Ste50 is an adaptor protein in the MAP kinase signaling of the yeast Saccharomyces cerevisiae. The site addressed here was a mostly helical surface with nonpolar side chains set among lysines and an acidic loop. The binder was an antibody Fv.

Target sequence: GSHMNNEDFSQWSVDDVITWCISTLEVEETDPLCQRLRENDIVGDLLPELCLQDCQDLCDGDLNKAIKFKILINKMRDSKLEWKD

Starting design: VH: EVQLQESGPSLVKPSQTLSLTCSVTGDSIDDNLWSWIRKFPGNKLEYMGYIFSDDEIYYHPSLKSRISITRDTSKNQYYLQLNSVTTEDTATYYCARDPPDYWGQGTSVTVSS VL: DIVLTQSPATLSVTPGDSVSLSCRASQSVSKQLHWYQQKSHESPRLLIKYASELQSGIPSRFSGSGSGTDFTLSINSVETEDFGMYFCQQTNTNPLTFGGGTKLEIK

This is the structural model for those sequences.
């Protein structure tokens, strides 16, 4: 599915999460991040629950990628919350 | 341009608490991982810990019992407290944005009676 | 803890020489290895990130190579402003650690 631009990330499948990561972090599908997202069944609803250490583990120890990933998650979550008011 | 500046005392007595402030301009401390690093006499560097959010703080295991890193996002500042200092804590203390691509100027701290 | 061993501890050279500095990790850090320069009374300056990526604003005479456990910083035709301390740092595994440094000094 191509639901990357869907307004509610909480409905994203693992494949949607991976597609988003490929686009926003400029990684290839073969990147360890993508494999670990599949292995751990990280769906959109779980993204806000990932702490920085979880992100670093998913990024196979890559701290810089983990920081970028977590920042993007936080911005996506905060953007959704702002429109509720 | 991102700039970091340390401030605090240059002399602390043994058994006291060392308190340092890092003031950040050109970036928001909400957005990145902000760390404290120190350099001992003899040019040895030690990564002390970082703060990413109020709930996501990392401390080096050897310091965990006496270190605290906090922040005040309204002032765009973050802080180091190191309790029960000894002369072995004498060092230059740096704040930095991780991965460390911006460093403060460093502040020299001597622990002496 | 991942130990980073830098060698040599001191390297004495004449301006114009080309040099290589070594950093060896006690276990694989993949490409999560960075190089810094620190001159007297200055803050560390990032030179190379992710083993081989030259930081913006750093002269092209600096280059980095390696992956896993063995890493090299090369300086092609050392200039007088290059003398100082050089440190490697790994960011693969907590705690983040630095090497002991290599002092580059004038012969």
């Amino acid at each position: 599915g191509s639901h990357m631009n869907n307004e509610d990330f909480s409905q994203w499948s693992v494949d949607d999460v991976i597609t988003w990561c490929i686009s926003t972090l400029e990684v290839e599908e073969t990147d360890p991040l993508c494999q670990r997202l599949r292995e751990n069944d990280i769906v959109g609803d779980l993204l806000p629950e990932l702490c920085l250490q979880d992100c670093q583990d998913l990024c196979d120890g890559d701290l810089n990628k983990a920081i970028k990933f977590k920042i993007l998650i936080n911005k996506m979550r905060d953007s959704k919350l702002e429109w509720k008011d | 341009e991102v700039q970091l500046q340390e401030s605090g005392p240059s002399l602390v007595k043994p058994s006291q608490t060392l308190s340092l402030t890092c003031s950040v301009t050109g970036d928001s401390i909400d957005d990145n991982l902000w760390s404290w690093i120190r350099k001992f006499p003899g040019n040895k560097l030690e990564y002390m810990g970082y703060i990413f959010s109020d709930d996501e703080i990392y401390y080096h295991p050897s310091l965990k019992s006496r270190i605290s890193i906090t922040r005040d996002t309204s002032k765009n500042q973050y802080y180091l407290q190191l309790n029960s200092v000894t002369t072995e804590d004498t060092a230059t203390y740096y704040c930095a944005r991780d991965p460390p691509d911006y460093w403060g100027q460093g502040t020299s701290v001597t622990v002496s009676s | 803890d991942i130990v980073l061993t830098q060698s040599p501890a001191t390297l004495s050279v004449t301006p114009g020489d080309s040099v290589s500095l070594s950093c060896r990790a006690s276990q694989s850090v993949s490409k999560q290895l960075h190089w810094y320069q620190q001159k007297s009374h200055e803050s560390p300056r990032l030179l190379i990130k992710y083993a081989s990526e030259l930081q913006s604003g750093i002269p092209s005479r600096f280059s980095g190579s390696g992956s896993g456990t063995d890493f090299t910083l090369s300086i092609n035709s050392v200039e007088t402003e290059d003398f100082g301390m050089y440190f490697c740092q790994q960011t693969n595994t907590n705690p983040l650690t630095f090497g002991g440094g290599t002092k580059l000094e004038i012969k």

Binder residues are marked HC (heavy chain) or LC (light chain), and unmarked residues belong to the target. Numbering is sequential along each chain, not by an antibody scheme. All structures and outcomes were computed, with each variant judged on its predicted interface and never in an assay.

In the starting model, the heavy chain lay against Cys51, Leu52, Asn64, Ile67, Lys70 and Ile71, while the light chain reached Gln53, Asp62, Leu63 and Asn64. This design was the first running best.

## HC Phe52Asn

HC Phe52, in CDR-H2, rested against Leu52, Lys70 and Ile71 and was changed to asparagine. The calculation strongly disfavored the variant, and no reliable binding mode emerged. A small polar amide was probably a poor cover for two aliphatic side chains and the hydrocarbon stem of a lysine.

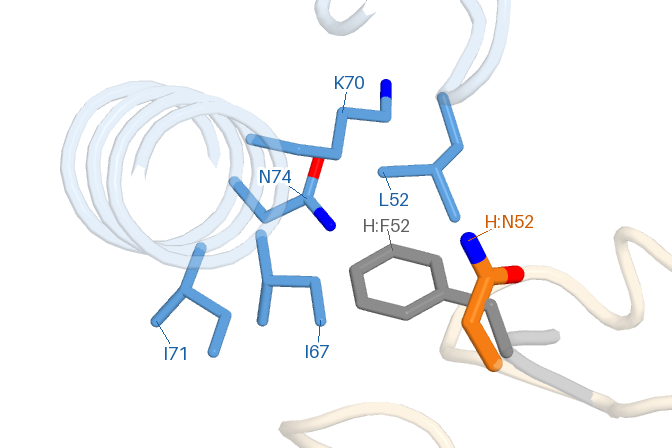
HC Phe52Asn on the earlier pose near Leu52, Lys70 and Ile71, with the old side chain gray, the new one orange and target residues blue. These views use one predicted model apiece and draw its polar contacts as dashes; a bond that most other predictions lack is treated as absent in the text.

## HC Phe52Ser

Serine was tried in place of the same ring, over Leu52, Lys70 and Ile71. It scored far below the running best, and the model could not place the Fv with confidence. Like asparagine, serine likely offered too little nonpolar surface.

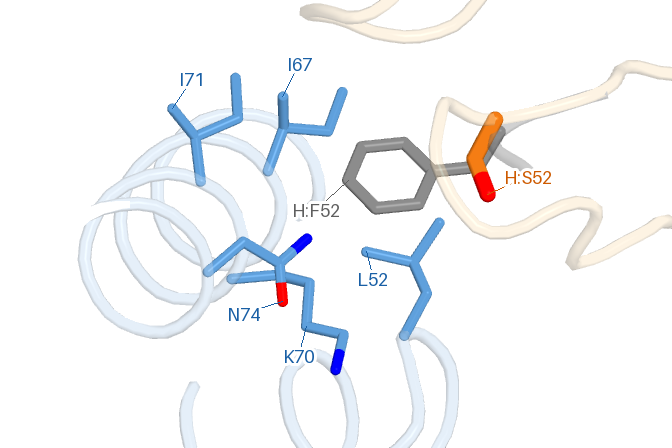
HC Phe52Ser on the earlier pose near Leu52, Lys70 and Ile71.

## LC Gln32Phe/Asn92Leu

LC Gln32 (CDR-L1) touched Asp62, and LC Asn92 (CDR-L3) only grazed Gln56, Asp60 and Gly61. Replacing them with phenylalanine and leucine was predicted to improve binding, and this variant became the running best.

The new ring spread across Asp60, Gly61 and Asp62, while LC Leu92 met Gly61 and hydrogen-bonded to Gln56 through its backbone. LC Tyr50 gained a hydrogen bond to Asp62 and HC Asp31 a salt bridge to Lys75, though LC Asn94 lost its bond to Gln53. Glycine leaves the loop backbone exposed, which may suit a flat ring, but the gain could not be divided between the two mutations.

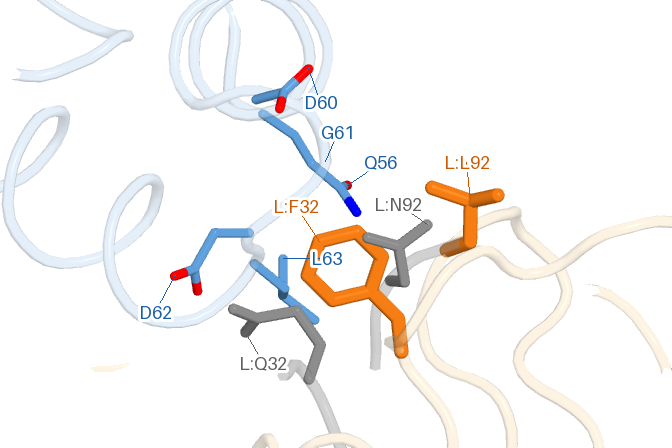
LC Gln32Phe/Asn92Leu with Gln56, Asp60, Gly61 and Asp62.

## LC Tyr50Leu

LC Tyr50, in CDR-L2, lay against Asp62 and hydrogen-bonded to it. Leucine here was predicted to impair binding severely, leaving no dependable model of the complex. Its side chain cannot donate a hydrogen bond, so the aspartate presumably lost a polar partner.

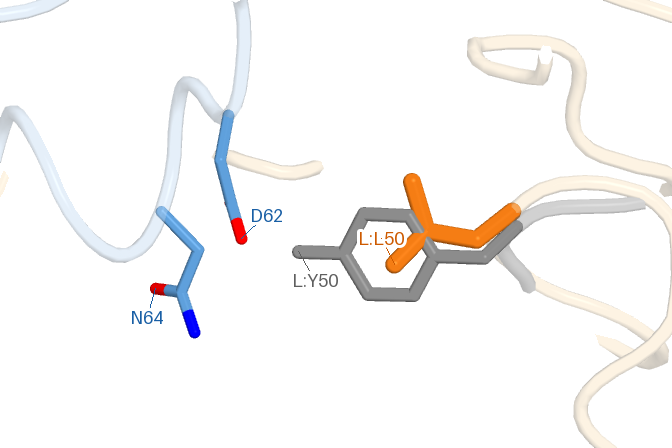
LC Tyr50Leu on the earlier pose near Asp62 and Asn64.

## HC Tyr50Leu/LC Leu92Gln

This variant changed HC Tyr50, which packed against Leu52, and LC Leu92, which touched Gly61 and made a backbone bond to Gln56. It scored far below the running best. HC Leu50 found no consistent partner, and LC Gln92 kept the backbone bond but no longer met Gly61. Either loss of packing could have been responsible.

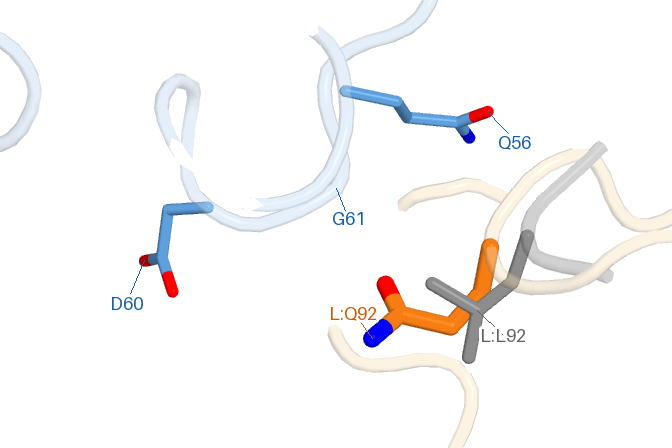
LC Leu92Gln with Gln56, Asp60 and Gly61.

## LC Phe32Leu

Leucine replaced the ring that spanned Asp60, Gly61 and Asp62. The calculation disfavored it by a wide margin. LC Leu32 reached only Gly61, and the backbone bond from LC Leu92 to Gln56 disappeared. Being nonpolar was apparently not enough, and the loop seemed to need a broad aromatic face.

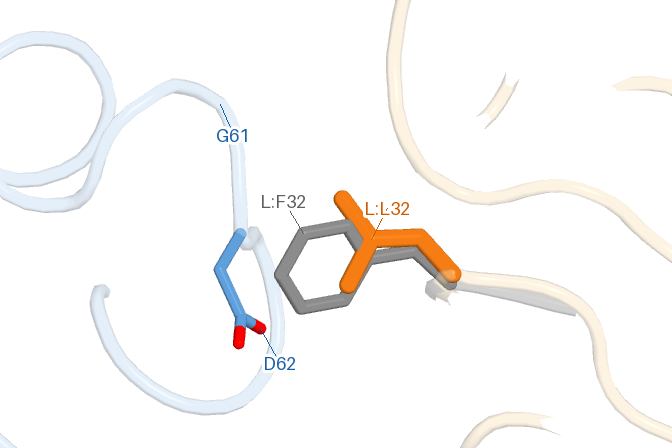
LC Phe32Leu with Gly61 and Asp62, the old binder overlaid on the new pose.

## HC Asp54Glu

HC Asp54, in CDR-H2, had no consistent contact with the target and was lengthened to glutamate. The variant scored about level with the running best and was not kept. Glutamate found no steady partner either, so keeping the charge and adding a methylene seemed to matter little.

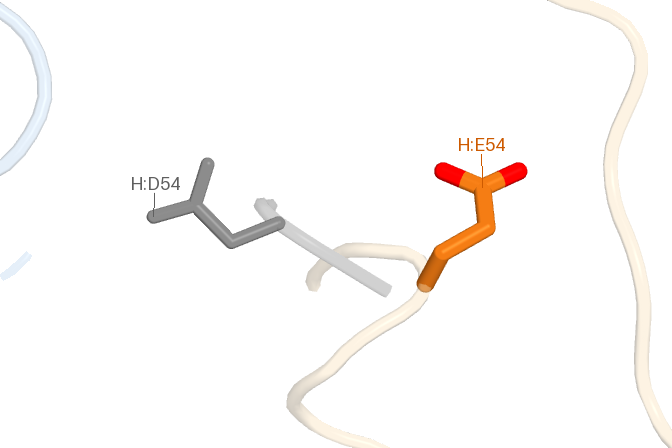
HC Asp54Glu, the old binder overlaid on the new pose, with no target residue close enough to draw.

## HC Asp31Gln/Phe52Tyr

HC Asp31 (CDR-H1) touched Ile71 and formed a salt bridge with Lys75, while HC Phe52 covered Leu52, Ile67, Lys70 and Ile71. The double mutation was predicted to impair binding greatly, and its placement on the target was uncertain. It both removed a charge pair and brought a hydroxyl to a nonpolar patch, and the two effects could not be separated.

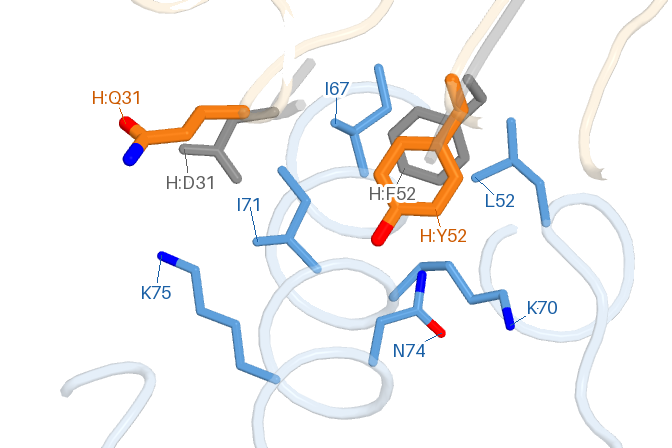
HC Asp31Gln/Phe52Tyr on the earlier pose near Leu52, Ile71 and Lys75.

## HC Ser53Gly

HC Ser53, which only brushed Asn74, was reduced to glycine. This scored far below the running best and gave no trustworthy pose. So faint a contact hardly explained the drop, although glycine may have loosened CDR-H2.

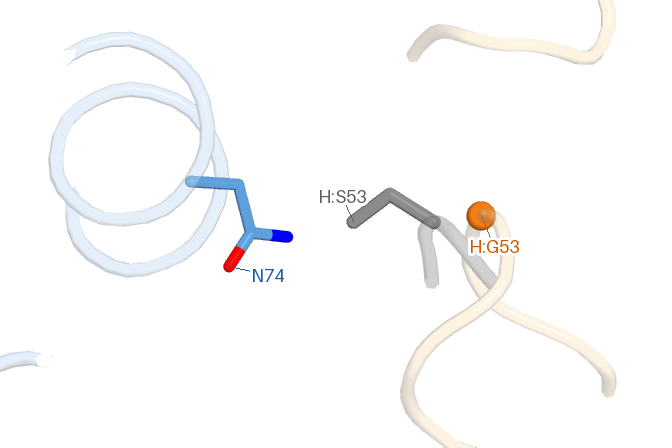
HC Ser53Gly with Asn74.

## HC Glu56Val

HC Glu56 sat against Cys51 and hydrogen-bonded to the backbone of Leu52. Valine in its place was heavily disfavored by the calculation, which found no convincing arrangement of the complex. The short nonpolar side chain could not make that bond, which probably helped anchor CDR-H2.

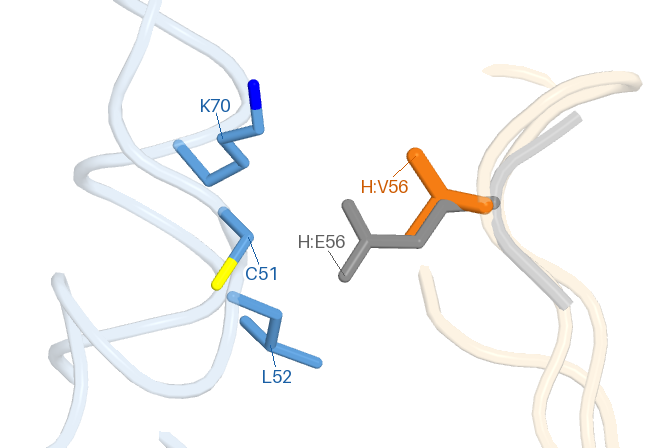
HC Glu56Val on the earlier pose near Cys51, Leu52 and Lys70.

## LC Phe32Leu/Thr91Ser

LC Phe32 covered the Asp60 to Asp62 loop, and LC Thr91 touched Leu63 while bonding to Gln56 through its backbone. With leucine and serine in their places, the variant scored far below the running best and lacked a credible pose. LC Phe32Leu had been very costly alone, so little could be concluded about the serine.

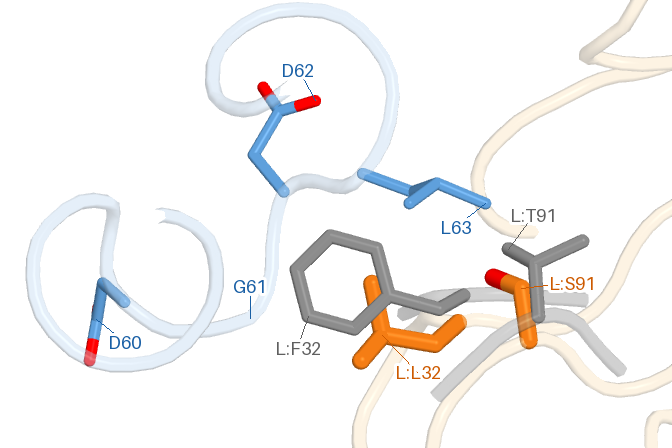
LC Phe32Leu/Thr91Ser on the earlier pose near Gly61, Asp62 and Leu63.

## HC Tyr50His

Histidine replaced the tyrosine that leaned on Leu52. Predicted binding was essentially unchanged, and the running best was retained. The smaller ring only skimmed Leu52, HC Glu56 gained a salt bridge to Lys70, and HC Asp31 lost its bridge to Lys75. These shifts may have offset one another.

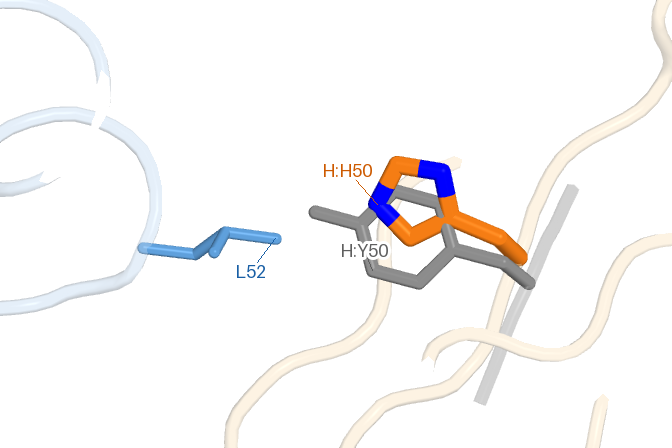
HC Tyr50His with Leu52.

## HC Phe52Leu

The phenylalanine over Leu52, Ile67, Lys70 and Ile71 was changed to leucine. The calculation favored this variant, making it the running best. HC Leu52 packed against Lys70 and Ile71, so the gain did not come from wider contact. Set beside asparagine and serine, the result suggested that the position needed nonpolar bulk but not a ring, and leucine may have fitted the helix more easily.

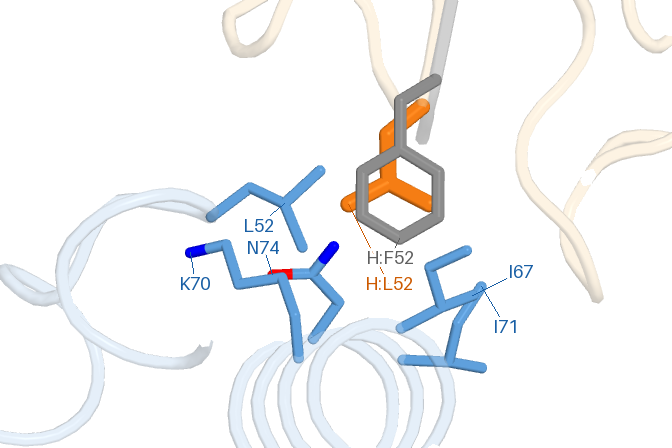
HC Phe52Leu with Leu52, Ile67, Lys70 and Ile71.

## HC Asn32Ile

HC Asn32, in CDR-H1, made only glancing contact with Ile71 and was mutated to isoleucine. The variant scored below the running best. Isoleucine engaged Ile71 no more closely, although HC Asp31 now packed against Lys75 and LC Leu96 against Leu63. The contacts did not account for the decline.

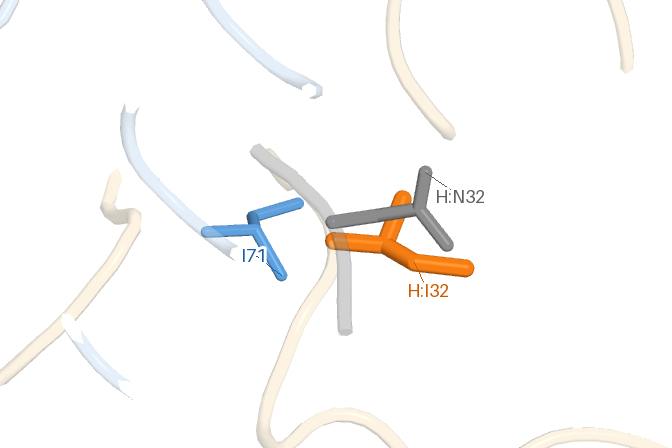
HC Asn32Ile with Ile71.

## HC Leu52Tyr/LC Phe32Gln

Tyrosine replaced HC Leu52, which lay on Lys70 and Ile71, and the original glutamine replaced LC Phe32, which lay on Gly61 and Asp62. A large loss of binding was predicted, with no settled pose. Both packing sites became more polar, and neither mutation could be blamed alone.

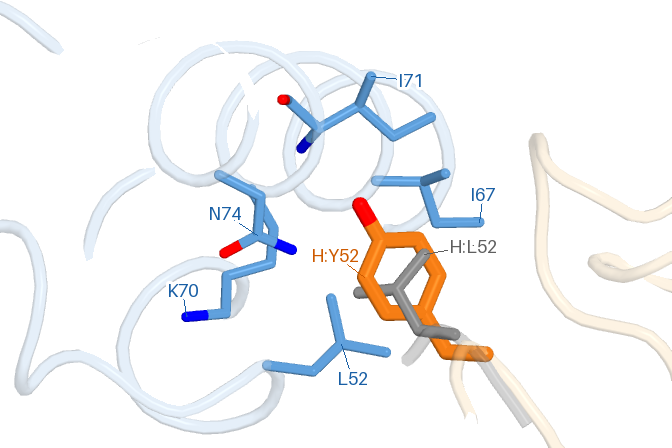
HC Leu52Tyr with Leu52, Lys70 and Ile71.

## HC Pro99Leu

HC Pro99, in CDR-H3, packed against Asn64 and was exchanged for leucine. This scored above the running best and was carried forward. Leucine itself scarcely reached Asn64, but neighboring HC Asp98 came to rest on Ile67. Removing proline's backbone constraint may have let the short loop settle against the helix.

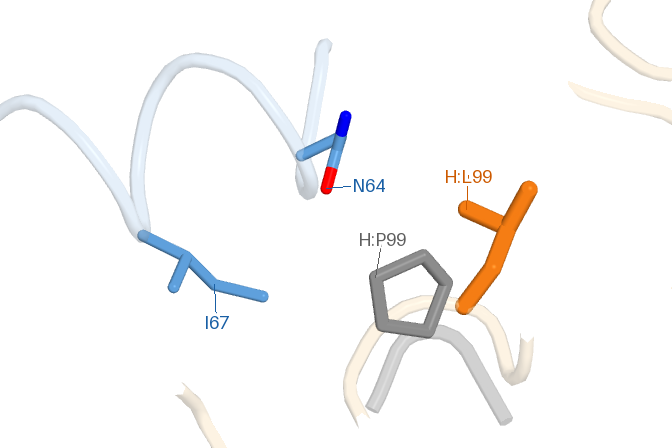
HC Pro99Leu with Asn64 and Ile67.

## HC Ile57Thr

HC Ile57, in CDR-H2, had no lasting contact with the target. Threonine there was predicted to improve binding, and the variant became the running best.

Threonine also stayed clear of the target, but the contacts of its loop changed. HC Ser53 hydrogen-bonded to Asn74, and HC Asp54 packed against Asn74 and formed a salt bridge with Lys70, while HC Leu52 left Ile71. The benefit was probably indirect, through a repositioning of CDR-H2.

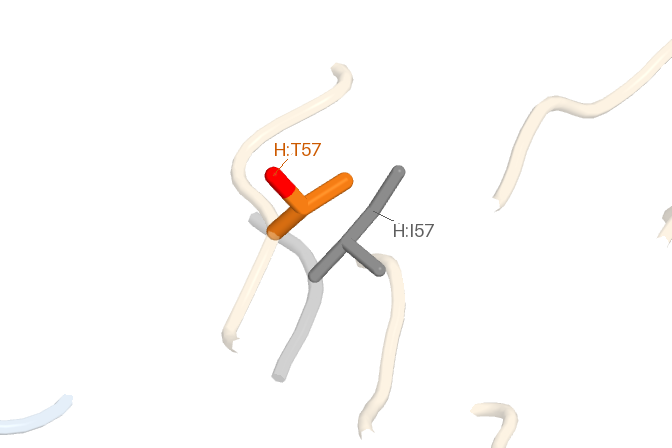
HC Ile57Thr, with no target residue close enough to draw.

## HC Asp54Trp

HC Asp54, now paired with Lys70 and touching Asn74, was replaced by tryptophan. The calculation strongly disfavored the change. The indole lay on Lys70 and Ile71, but the salt bridge was gone. HC Leu52 traded Leu52 and Lys70 for Ile67, and HC Tyr50 also lost Leu52. The bulky ring likely displaced its neighbors as well as removing a useful charge.

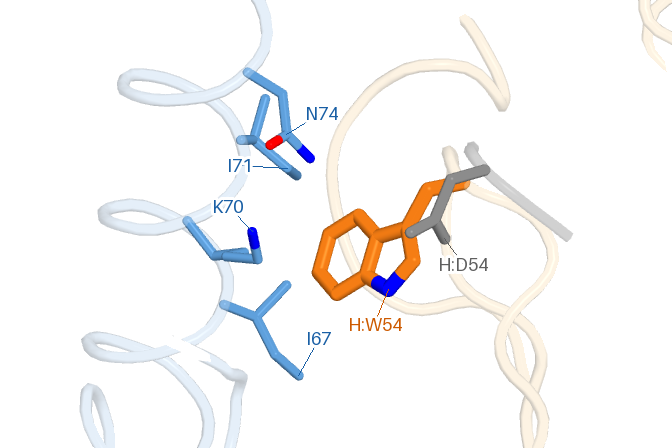
HC Asp54Trp with Lys70, Ile71 and Asn74, the old binder overlaid on the new pose.

## What the target wants

The best design overall carried HC Phe52Leu/Ile57Thr/Pro99Leu and LC Gln32Phe/Asn92Leu. It scored far above the starting design, and its interface was predicted with confidence.

Final design: VH: EVQLQESGPSLVKPSQTLSLTCSVTGDSIDDNLWSWIRKFPGNKLEYMGYILSDDETYYHPSLKSRISITRDTSKNQYYLQLNSVTTEDTATYYCARDLPDYWGQGTSVTVSS VL: DIVLTQSPATLSVTPGDSVSLSCRASQSVSKFLHWYQQKSHESPRLLIKYASELQSGIPSRFSGSGSGTDFTLSINSVETEDFGMYFCQQTLTNPLTFGGGTKLEIK

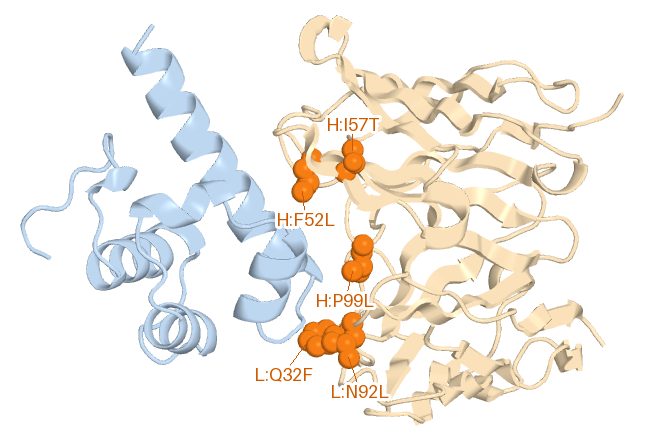
The final complex, with the target pale blue, the binder pale orange and side chains that differ from the start as orange spheres.

On the heavy-chain side, the predictions favored a nonpolar center with polar anchors around it. Leucine was the best residue tried at HC 52, covering Leu52 and Lys70, with HC Tyr50 also on Leu52 and HC Leu33 and HC Asp98 on Ile67. Acidic side chains at HC 54 and HC 56 paired with Lys70, and one at HC 31 with Lys75. HC Glu56 also held the Leu52 backbone, and HC Ser53 bonded to Asn74. Leucine at HC 99 and threonine at HC 57 were favored with little or no direct contact, probably through loop shape.

On the light-chain side, the predictions favored aromatics against the acidic loop: phenylalanine at LC 32 over Gly61 and Asp62, and tyrosine at LC 50 to hydrogen-bond with Asp62. LC Thr91 linked Gln56 and Leu63, while the separate value of LC Leu92 remained unresolved.

The calculation argued against small polar residues at HC 52, glycine at HC 53, tryptophan at HC 54, valine at HC 56, leucine at LC 32 or LC 50 and, less strongly, isoleucine at HC 32.